# Reading a Greasy Strip Fenced by Acids: Designing a Helical Binder, Change by Change

Let me begin with the chemical problem. Our target offers a strip of β-strand surface where oily side chains sit among acidic ones, with a small polar loop at one end. A binder has to bury grease against the oily part without leaving the acids unanswered. Those two demands pull in different directions, often within a single helix.

The target is the glycine cleavage system transcriptional repressor from *Halorhodospira halochloris*, possibly one domain of it. Its sequence was: MKNLIVITALGEDRPGIIRNLSSAISETGSNIEDCRLSILGKEVALMMMVSGRWNELAKLESSLPNCAKRMGMDIQIRRTEAQEQGGQLLPYSVEVIALDAPGIVAQLTEFFASRDINIREMNTSNYTTSGTGTIMFSLQLTIDVPAGIHISTLRDEFMSFCDQLNLDSIMEPAK

The binder was a 63-residue helical miniprotein, and our first template read: SEEKERPFVLLYIRILANKIRRYPSEEARRILARYEEIKADPSIPLDELKAFLETQQQFLRSQ

The two are predicted to dock like this:
């Protein structure tokens, strides 16, 4: 009954991109369920989940490519479905601070992947200390922990893993 | 800028406070008491926050 599409868009950032895209969606009668946007360098990247009736989304799929082309945006559109739960998942927030070095993200994500723990969200940022000029790296994750996992054990293992890598970290329930 | 640096320093202070809680020493207790004061006062200057972060780092290195 309610249909879903996911839209991704990438192009050079300029004012009015979101307004133009949201107007095009609204004109079909479709609804924006979720939207995430980041400015990375000179580019803007966004992801949207849009819901509507089959014909409303078909109209949108037909019109969006031309709208995006006029704005200089590369888009992809995919039909999707709501995700079914395989079990109870509990969200946890993970924060890591380190000296900026290659391979940190790969090592941290491997820790969770090897335990079949999915990462729902990940953000990174850099910061230069004003005193020494040292470049620090910050990683924020939201992970979905299966209810059967003992969280105190997971937290202790992660802290030990980070300590061995000279990383400072914390793992707490997500709000 | 100072607006961007302040959130990073506060995050780092919070992470290190969590690590310091594992130590039962009187020095750890004093550091954590100061941390609670910092949490309660949003007006603390950035230079003072950075000095406190250095205190936390020195304590952990000494362990």
């Amino acid at each position: 009954m309610k249909n879903l599409i996911v839209i991704t868009a990438l192009g050079e950032d300029r004012p009015g991109i979101i307004r133009n895209l949201s107007s095009a969606i609204s004109e079909t009668g479709s609804n924006i369920e979720d939207c995430r946007l980041s400015i990375l360098g000179k580019e803007v990247a966004l992801m949207m989940m849009v819901s509507g009736r089959w014909n409303e989304l078909a109209k949108l799929e037909s019109s969006l490519p031309n709208c995006a082309k006029r704005m200089g945006m590369d888009i992809q559109i995919r039909r999707t479905e709501a995700q079914e739960q395989g079990g109870q998942l509990l969200p946890y927030s993970v924060e890591v601070i380190a000296l900026d070095a290659p391979g940190i993200v790969a090592q941290l994500t491997e820790f969770f992947a090897s335990r079949d723990i999915n990462i729902r969200e990940m953000n990174t940022s850099n910061y230069t200390t004003s005193g020494t000029g040292t470049i620090m790296f910050s990683l924020q994750l939201t992970i979905d922990v299966p209810a059967g996992i003992h969280i105190s054990t997971l937290r202790d293992e992660f802290m030990s893993f980070c300590d061995q890598l000279n990383l400072d970290s914390i793992m707490e329930p997500a709000k | 800028s100072e607006e961007k640096e302040r959130p990073f320093v506060l995050l780092y202070i919070r992470i290190l406070a969590n690590k310091i809680r594992r130590y039962p020493s009187e020095e750890a207790r004093r550091i954590l008491a100061r941390y609670e004061e910092i949490k309660a006062d949003p007006s603390i200057p950035l230079d003072e926050l950075k000095a406190f972060l250095e205190t936390q780092q020195q304590f952990l290195r000494s362990q």

Every structure and every binding effect I describe came out of a structure prediction model; none was measured in a laboratory.

In the starting model, the binder's first helix did most of the work. Phe8, Leu11, Tyr12 and Ile15 covered the target's Tyr127, Ile97 and Ile170. Arg14 and Lys19 answered the acids, while Glu5 and, from the third helix, Lys50 reached the loop at Ser130.

## Round 1: positions 5 and 12

The changes were glutamate 5 to tyrosine and tyrosine 12 to isoleucine, both on helix 1. Glu5 had hydrogen-bonded to the target's Tyr127 and Ser130. Tyr12 had packed on Ile97, Met136 and Asp168, with a hydrogen bond to Asp168.

With this pair in place, the binder's predicted affinity slipped badly, and the template stayed as it was. Neither new side chain could be placed reliably. A likely factor is that isoleucine has no polar group to offer Asp168.

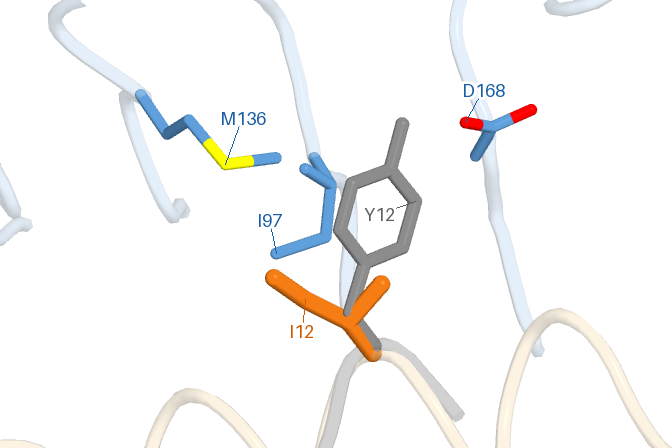
Close-up of tyrosine 12 to isoleucine near the target's Ile97, Met136 and Asp168, with the old side chain gray, the new one orange and the target's residues blue. Each close-up shows one of several predicted models, with close polar atoms joined by dashes; the text goes by what most predictions agree on, which may be fewer bonds.

## Round 2: positions 5, 8, 15 and 19

Here we had glutamate 5 to valine, phenylalanine 8 to methionine, isoleucine 15 to valine and lysine 19 to glutamate. Phe8 had packed on Tyr127 and Ser138, and Ile15 had filled the middle of the site, against Glu95, Ile97, Asp168, Ser169 and Ile170. Lys19 had made salt bridges with Asp163 and Asp168.

With all four, the binder was predicted to grip the target far worse, so the template held. The model gave no dependable positions for the new residues. The plainest suspect is charge: a glutamate at 19 would probably repel the two aspartates that lysine had attracted.

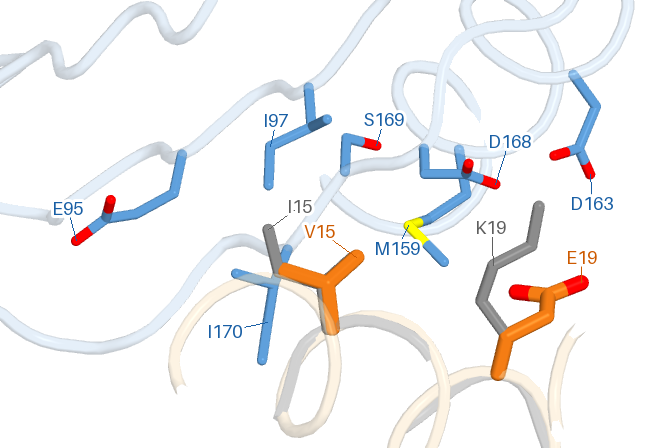
Close-up of isoleucine 15 to valine and lysine 19 to glutamate, laid onto the earlier design's pose, near the target's Ile97, Asp163, Asp168 and Ile170.

## Round 3: positions 15 and 50

This round paired isoleucine 15 to methionine with lysine 50 to valine. Ile15 was the central packing residue we have just met. Lys50, on helix 3, had hydrogen-bonded to the target's Ser130.

What the pair did to predicted binding was weaken it, and the template was kept. The new contacts were not resolved with confidence. Valine cannot form a side-chain hydrogen bond, which may account for part of the loss, though the methionine cannot be cleared.

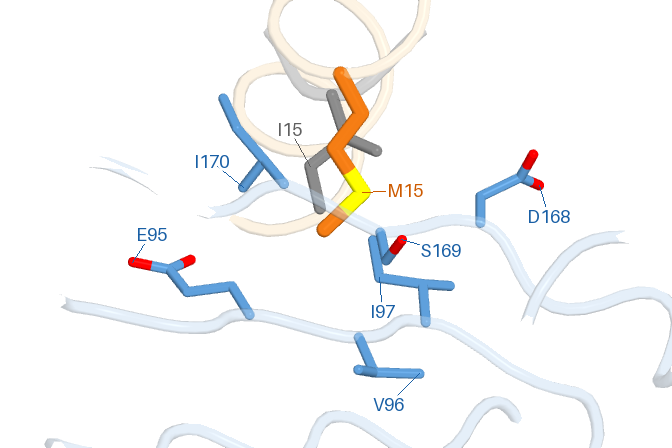
Close-up of isoleucine 15 to methionine near the target's Glu95, Ile97, Asp168 and Ile170.

## Round 4: positions 8 and 16

Two aromatic changes came next: phenylalanine 8 to tyrosine and leucine 16 to phenylalanine. Phe8 had lain on Tyr127 and Ser138, and Leu16 had packed on Asp168.

Set against the template, this variant was computed to be the inferior binder, and it was not carried forward. The side chains had no trustworthy placement. Tyrosine adds a hydroxyl to a greasy contact, and phenylalanine is bulkier than leucine; either could plausibly have hurt.

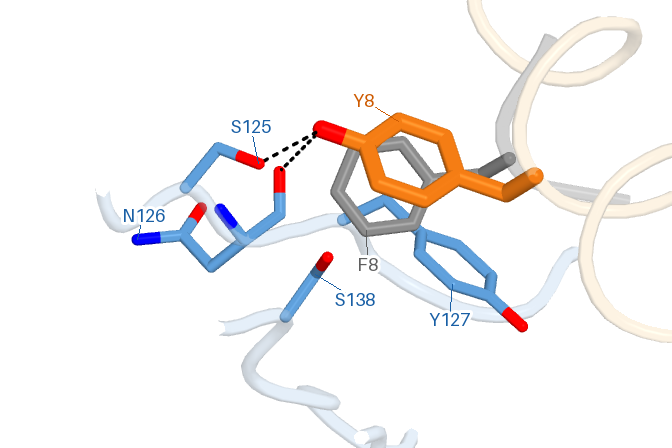
Close-up of phenylalanine 8 to tyrosine near the target's Ser125, Tyr127 and Ser138.

## Round 5: positions 11, 15, 19 and 50

Now leucine 11 to lysine, isoleucine 15 to lysine, lysine 19 to valine and lysine 50 to tyrosine. Leu11 had packed on Glu95 and Ile97, beside Ile15. Lys19 had held its two aspartates, and Lys50 had held Ser130.

With these changes, the modelled complex was expected to be much less stable, and the template stood. No new contact was clear. The set put charge where there had been grease, at 11 and 15, and removed charge facing acids, at 19. That probably mattered, but four changes together assign no blame.

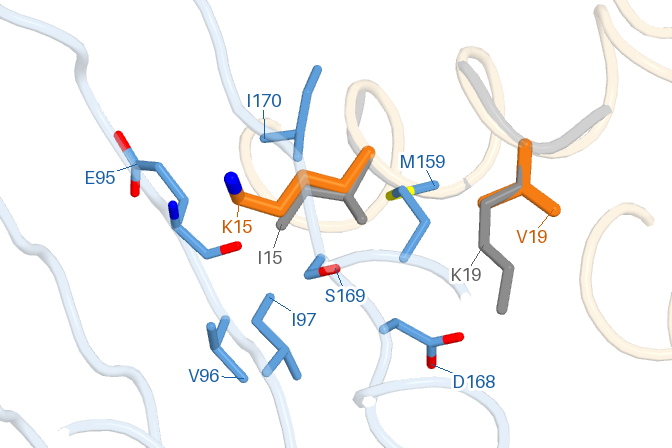
Close-up of isoleucine 15 to lysine and lysine 19 to valine, laid onto the earlier design's pose, near the target's Ile97, Met159, Asp168 and Ile170.

## Round 6: positions 14, 15, 18 and 50

The changes were arginine 14 to lysine, isoleucine 15 to methionine, asparagine 18 to tryptophan and lysine 50 to aspartate. Arg14 had made salt bridges with Glu95 and Glu172, and Asn18 had packed on Ile170. Ile15 and Lys50 had their familiar roles.

Where these four were made, predicted affinity slipped, and the template remained. Again the model was unsure of the new side chains. Tryptophan is far larger than asparagine and may have crowded the site, but that is only one candidate.

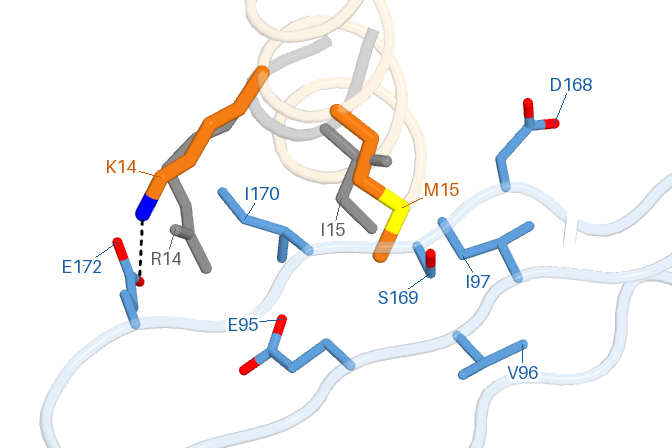
Close-up of isoleucine 15 to methionine and arginine 14 to lysine near the target's Glu95, Ile97, Ile170 and Glu172.

## Round 7: positions 8, 11, 12 and 22

This round brought phenylalanine 8 to tryptophan, leucine 11 to arginine, tyrosine 12 to histidine and arginine 22 to lysine. The first three sat at the heart of the helix 1 contact. Arg22, farther along, had only grazed the target's Met159.

With the four together, the binder was predicted to grip the target far better, and this variant became the template. Trp8 added Ser125 to its contacts. Arg11 gained a salt bridge with Glu95 and a hydrogen bond to Ser138, and still packed on Ile97. His12 kept Ile97 and the hydrogen bond to Asp168 but gave up Met136, while Lys22 had no steady contact. Glu5 exchanged its Tyr127 hydrogen bond for closer contact with Thr129 and Ser130. The added polar contacts may have helped, but the credit belongs to the set.

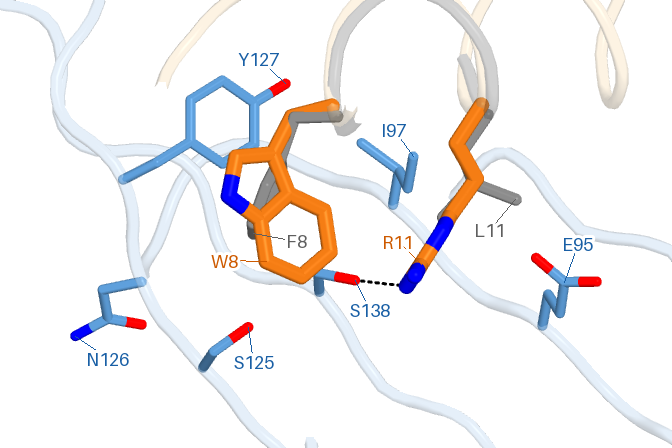
Close-up of phenylalanine 8 to tryptophan and leucine 11 to arginine near the target's Glu95, Ile97, Ser125, Tyr127 and Ser138.

## Round 8: positions 5 and 50

On the new template, we took glutamate 5 to serine and lysine 50 to tyrosine. Both old residues hydrogen-bonded to Ser130, including its backbone, and Glu5 also packed on Thr129.

What this did to predicted binding was weaken it severely, so the template was unchanged. The replacements had no reliable pose. Serine is much shorter than glutamate and may not have reached the loop.

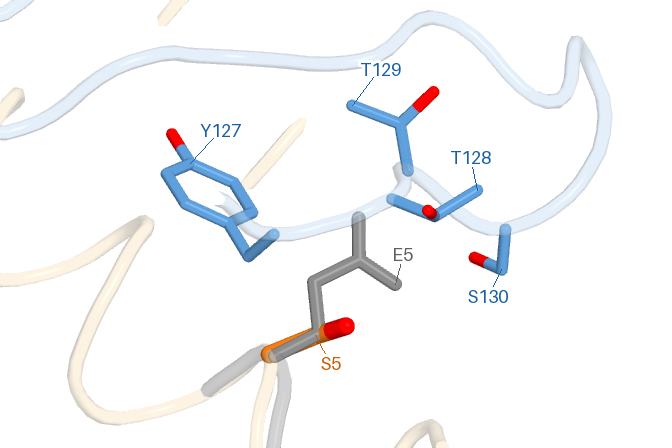
Close-up of glutamate 5 to serine, laid onto the earlier design's pose, near the target's Tyr127, Thr129 and Ser130.

## Round 9: positions 11, 14, 16 and 46

Next came arginine 11 to histidine, arginine 14 to tyrosine, leucine 16 to tyrosine and leucine 46 to serine. Arg11 and Arg14 both bridged to Glu95, and Arg14 also to Glu172. Leu16 packed on Asp168, and Leu46, on helix 3, lay at the edge of Ser130.

Measured against the template, the variant was computed to be far inferior, and we left it behind. Its contacts were not defined. Tyrosine carries no positive charge, so losing Arg14's pairing with the acids is a reasonable suspicion.

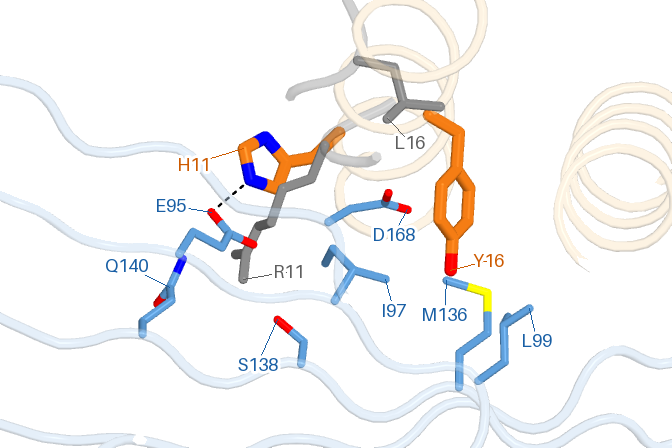
Close-up of arginine 11 to histidine and leucine 16 to tyrosine near the target's Glu95, Ile97, Ser138 and Asp168.

## Round 10: positions 8, 11, 12 and 50

Three positions went back to their original residues: tryptophan 8 to phenylalanine, arginine 11 to leucine and histidine 12 to tyrosine. The fourth change was lysine 50 to isoleucine, at the residue hydrogen-bonded to Ser130.

With these, the complex was predicted to be far less stable, and the template stayed. This time the contacts were visible. Phe8 touched Ile97, Tyr127, Met136 and Ser138; Leu11 packed on Glu95 and Ile97; Tyr12 recovered Met136 and kept its bond to Asp168. Ile50, however, had no steady contact. An oily side chain cannot replace lysine's hydrogen bonds, which probably contributed.

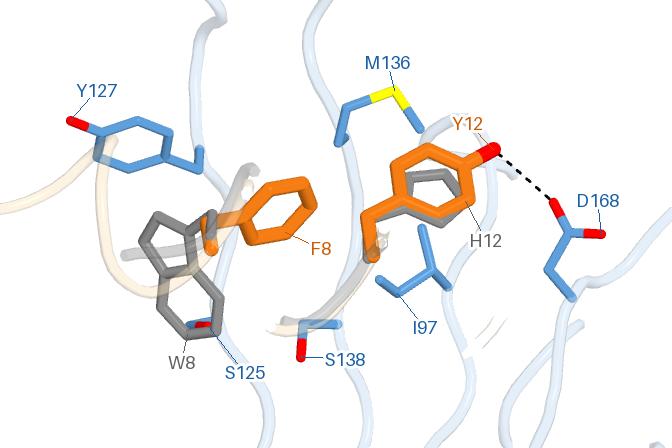
Close-up of tryptophan 8 to phenylalanine and histidine 12 to tyrosine near the target's Ile97, Tyr127, Met136 and Asp168.

## Round 11: positions 8 and 11

Here we made just two of those changes, tryptophan 8 to phenylalanine and arginine 11 to leucine. Trp8 packed on Ser125, Tyr127 and Ser138, while Arg11 bridged to Glu95, hydrogen-bonded to Ser138 and packed on Ile97.

Where this pair was made, predicted affinity climbed plainly, and the variant became the template. Phe8 kept all three of tryptophan's contacts, and Leu11 packed on Glu95 and Ile97. Arg14 lost its bridge to Glu95 but kept Glu172. Perhaps burying leucine cost less than burying a charged arginine. Beside the previous round, this also places that failure on tyrosine 12 and isoleucine 50, alone or together.

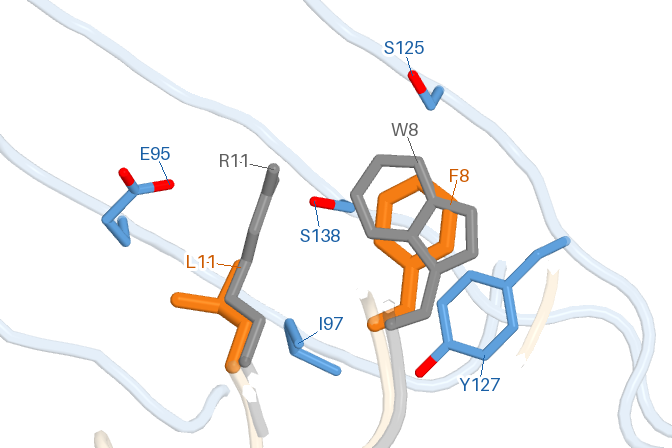
Close-up of tryptophan 8 to phenylalanine and arginine 11 to leucine near the target's Glu95, Ile97, Tyr127 and Ser138.

## Round 12: positions 11 and 50

The changes were leucine 11 to phenylalanine, over Glu95 and Ile97, and lysine 50 to phenylalanine, at the Ser130 hydrogen bonds.

With both, the binder was predicted to grip the target far worse, and the template held. No confident contacts emerged. Phenylalanine at 50 could not hydrogen-bond through its side chain, a probable part of the cost.

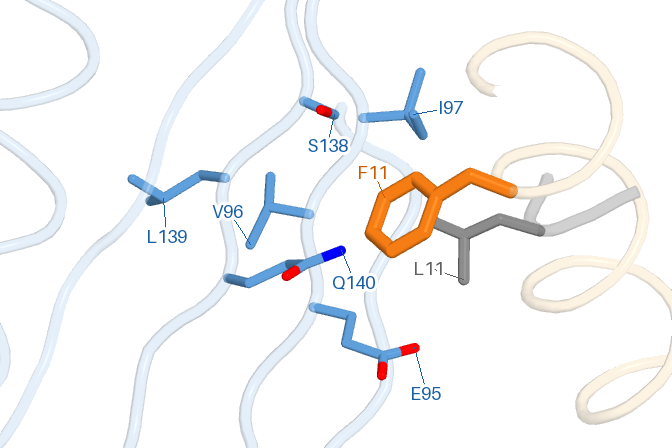
Close-up of leucine 11 to phenylalanine near the target's Glu95, Ile97 and Ser138.

## Round 13: positions 12, 15, 21 and 50

We then took histidine 12 to tyrosine, isoleucine 15 to methionine, arginine 21 to glutamate and lysine 50 to isoleucine. His12 packed on Ile97 and Asp168 and hydrogen-bonded to the latter. Arg21 had no steady contact.

What the set did to predicted binding was weaken it greatly, and the template was kept. Yet Tyr12 matched histidine's contacts, and Met15 kept all of isoleucine's and added Val96. Leu16 lost Asp168, and Ile50 only skimmed Ser130. The missing lysine hydrogen bonds are the clearest clue, though they may not explain so large a drop.

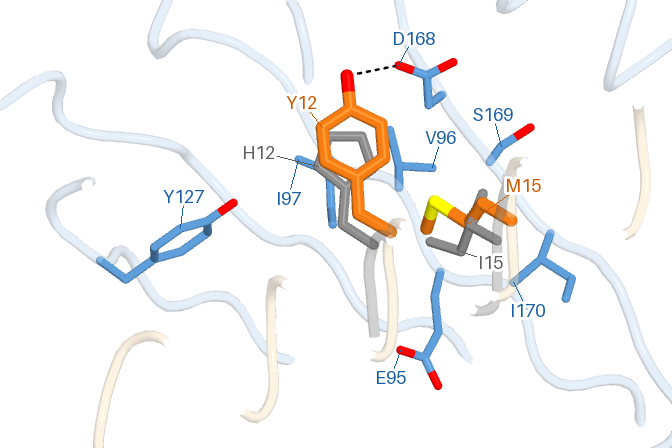
Close-up of isoleucine 15 to methionine and histidine 12 to tyrosine near the target's Ile97, Asp168 and Ile170.

## Round 14: positions 4, 12, 14 and 15

This round had lysine 4 to tyrosine, histidine 12 to arginine, arginine 14 to methionine and isoleucine 15 to histidine. Lys4 merely brushed Asn126, while Arg14 held Glu172 and Ile15 its central patch.

Against the template, the variant was computed to be far inferior, and the template survived. The new side chains were not placed with confidence. Methionine cannot pair with Glu172, and histidine is more polar than isoleucine; both may have told.

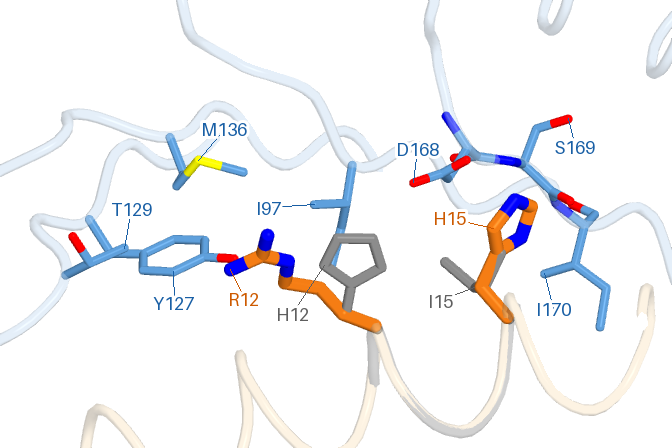
Close-up of isoleucine 15 to histidine and histidine 12 to arginine, laid onto the earlier design's pose, near the target's Ile97, Asp168 and Ile170.

## Round 15: positions 5 and 16

Two changes: glutamate 5 to valine and leucine 16 to asparagine. Glu5 packed on Tyr127, Thr129 and Ser130 and hydrogen-bonded to Ser130. Leu16 packed on Asp168.

With them, the complex was predicted to be much less stable, and the template was untouched. Neither residue was confidently posed. Valine's side chain cannot hydrogen-bond to the loop, a likely part of the loss.

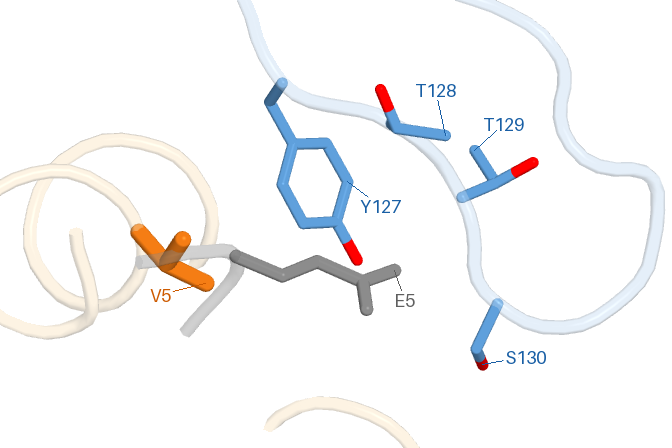
Close-up of glutamate 5 to valine near the target's Tyr127, Thr129 and Ser130.

## Round 16: positions 4, 5, 14 and 15

The changes were lysine 4 to glutamate, glutamate 5 to histidine, arginine 14 to asparagine and isoleucine 15 to histidine. They touched the loop contact at 5, the Glu172 bridge at 14 and the packing at 15.

Where these were made, predicted affinity slipped drastically, and the template stayed. The model settled on no clear contacts. Asparagine is uncharged, so it could not replace arginine's salt bridge, but the other changes may have cost as much.

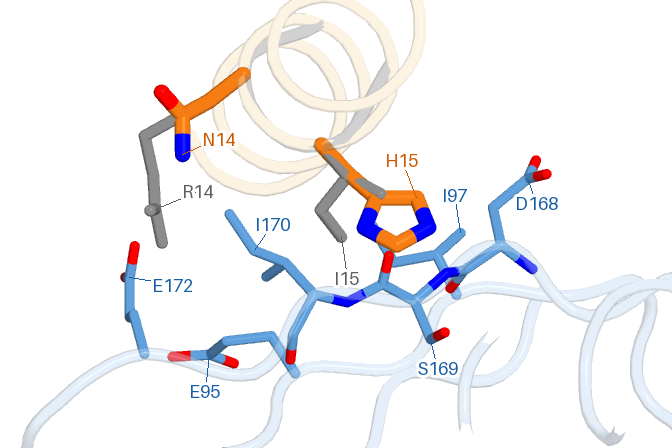
Close-up of isoleucine 15 to histidine and arginine 14 to asparagine, laid onto the earlier design's pose, near the target's Ile97, Ile170 and Glu172.

## What this target wants

The best design overall was the template from round 11: SEEKERPFVLLHIRILANKIRKYPSEEARRILARYEEIKADPSIPLDELKAFLETQQQFLRSQ

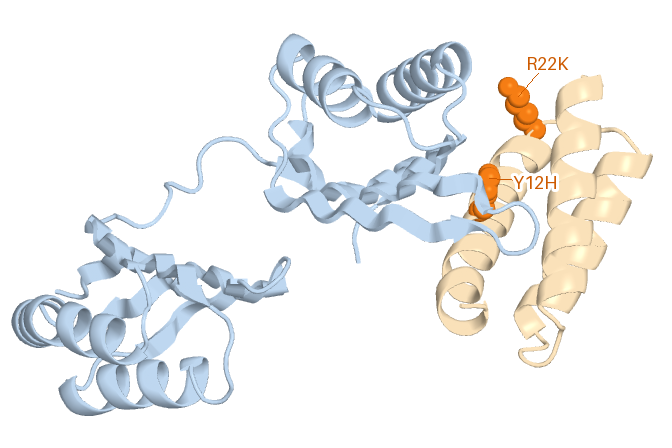
The whole final complex, target pale blue and binder pale orange, with the side chains that differ from the start as orange spheres.

It was predicted to bind far better than the start, yet differed from it only by histidine 12 and lysine 22. Lys22 had no steady contact when it arrived, so histidine is the likelier contributor, but the two were never separated.

The predictions favor a greasy core on helix 1. At 15, isoleucine was never bettered: valine, methionine, lysine and histidine all appeared in losing sets. Leucine suited 11, and phenylalanine suited 8. Arginine and tryptophan there had belonged to an improved design, but reverting both together improved it further. Leucine 16 also outlasted every replacement.

Around that core, the predictions favor matched polarity. Position 12 wants a side chain that can both pack on Ile97 and hydrogen-bond to Asp168, with histidine preferred over tyrosine, though never in isolation. Positive charge belongs at 14, facing Glu172, and at 19, facing Asp163 and Asp168. At the loop, glutamate 5 and lysine 50 both hydrogen-bond to Ser130, and every set that replaced either one lost.

What to avoid, then, is charge in the central packing, acid facing acid, and oily or aromatic groups in place of the loop's hydrogen bonds. Because changes nearly always travelled together, treat these as leanings about positions, not verdicts on single residues.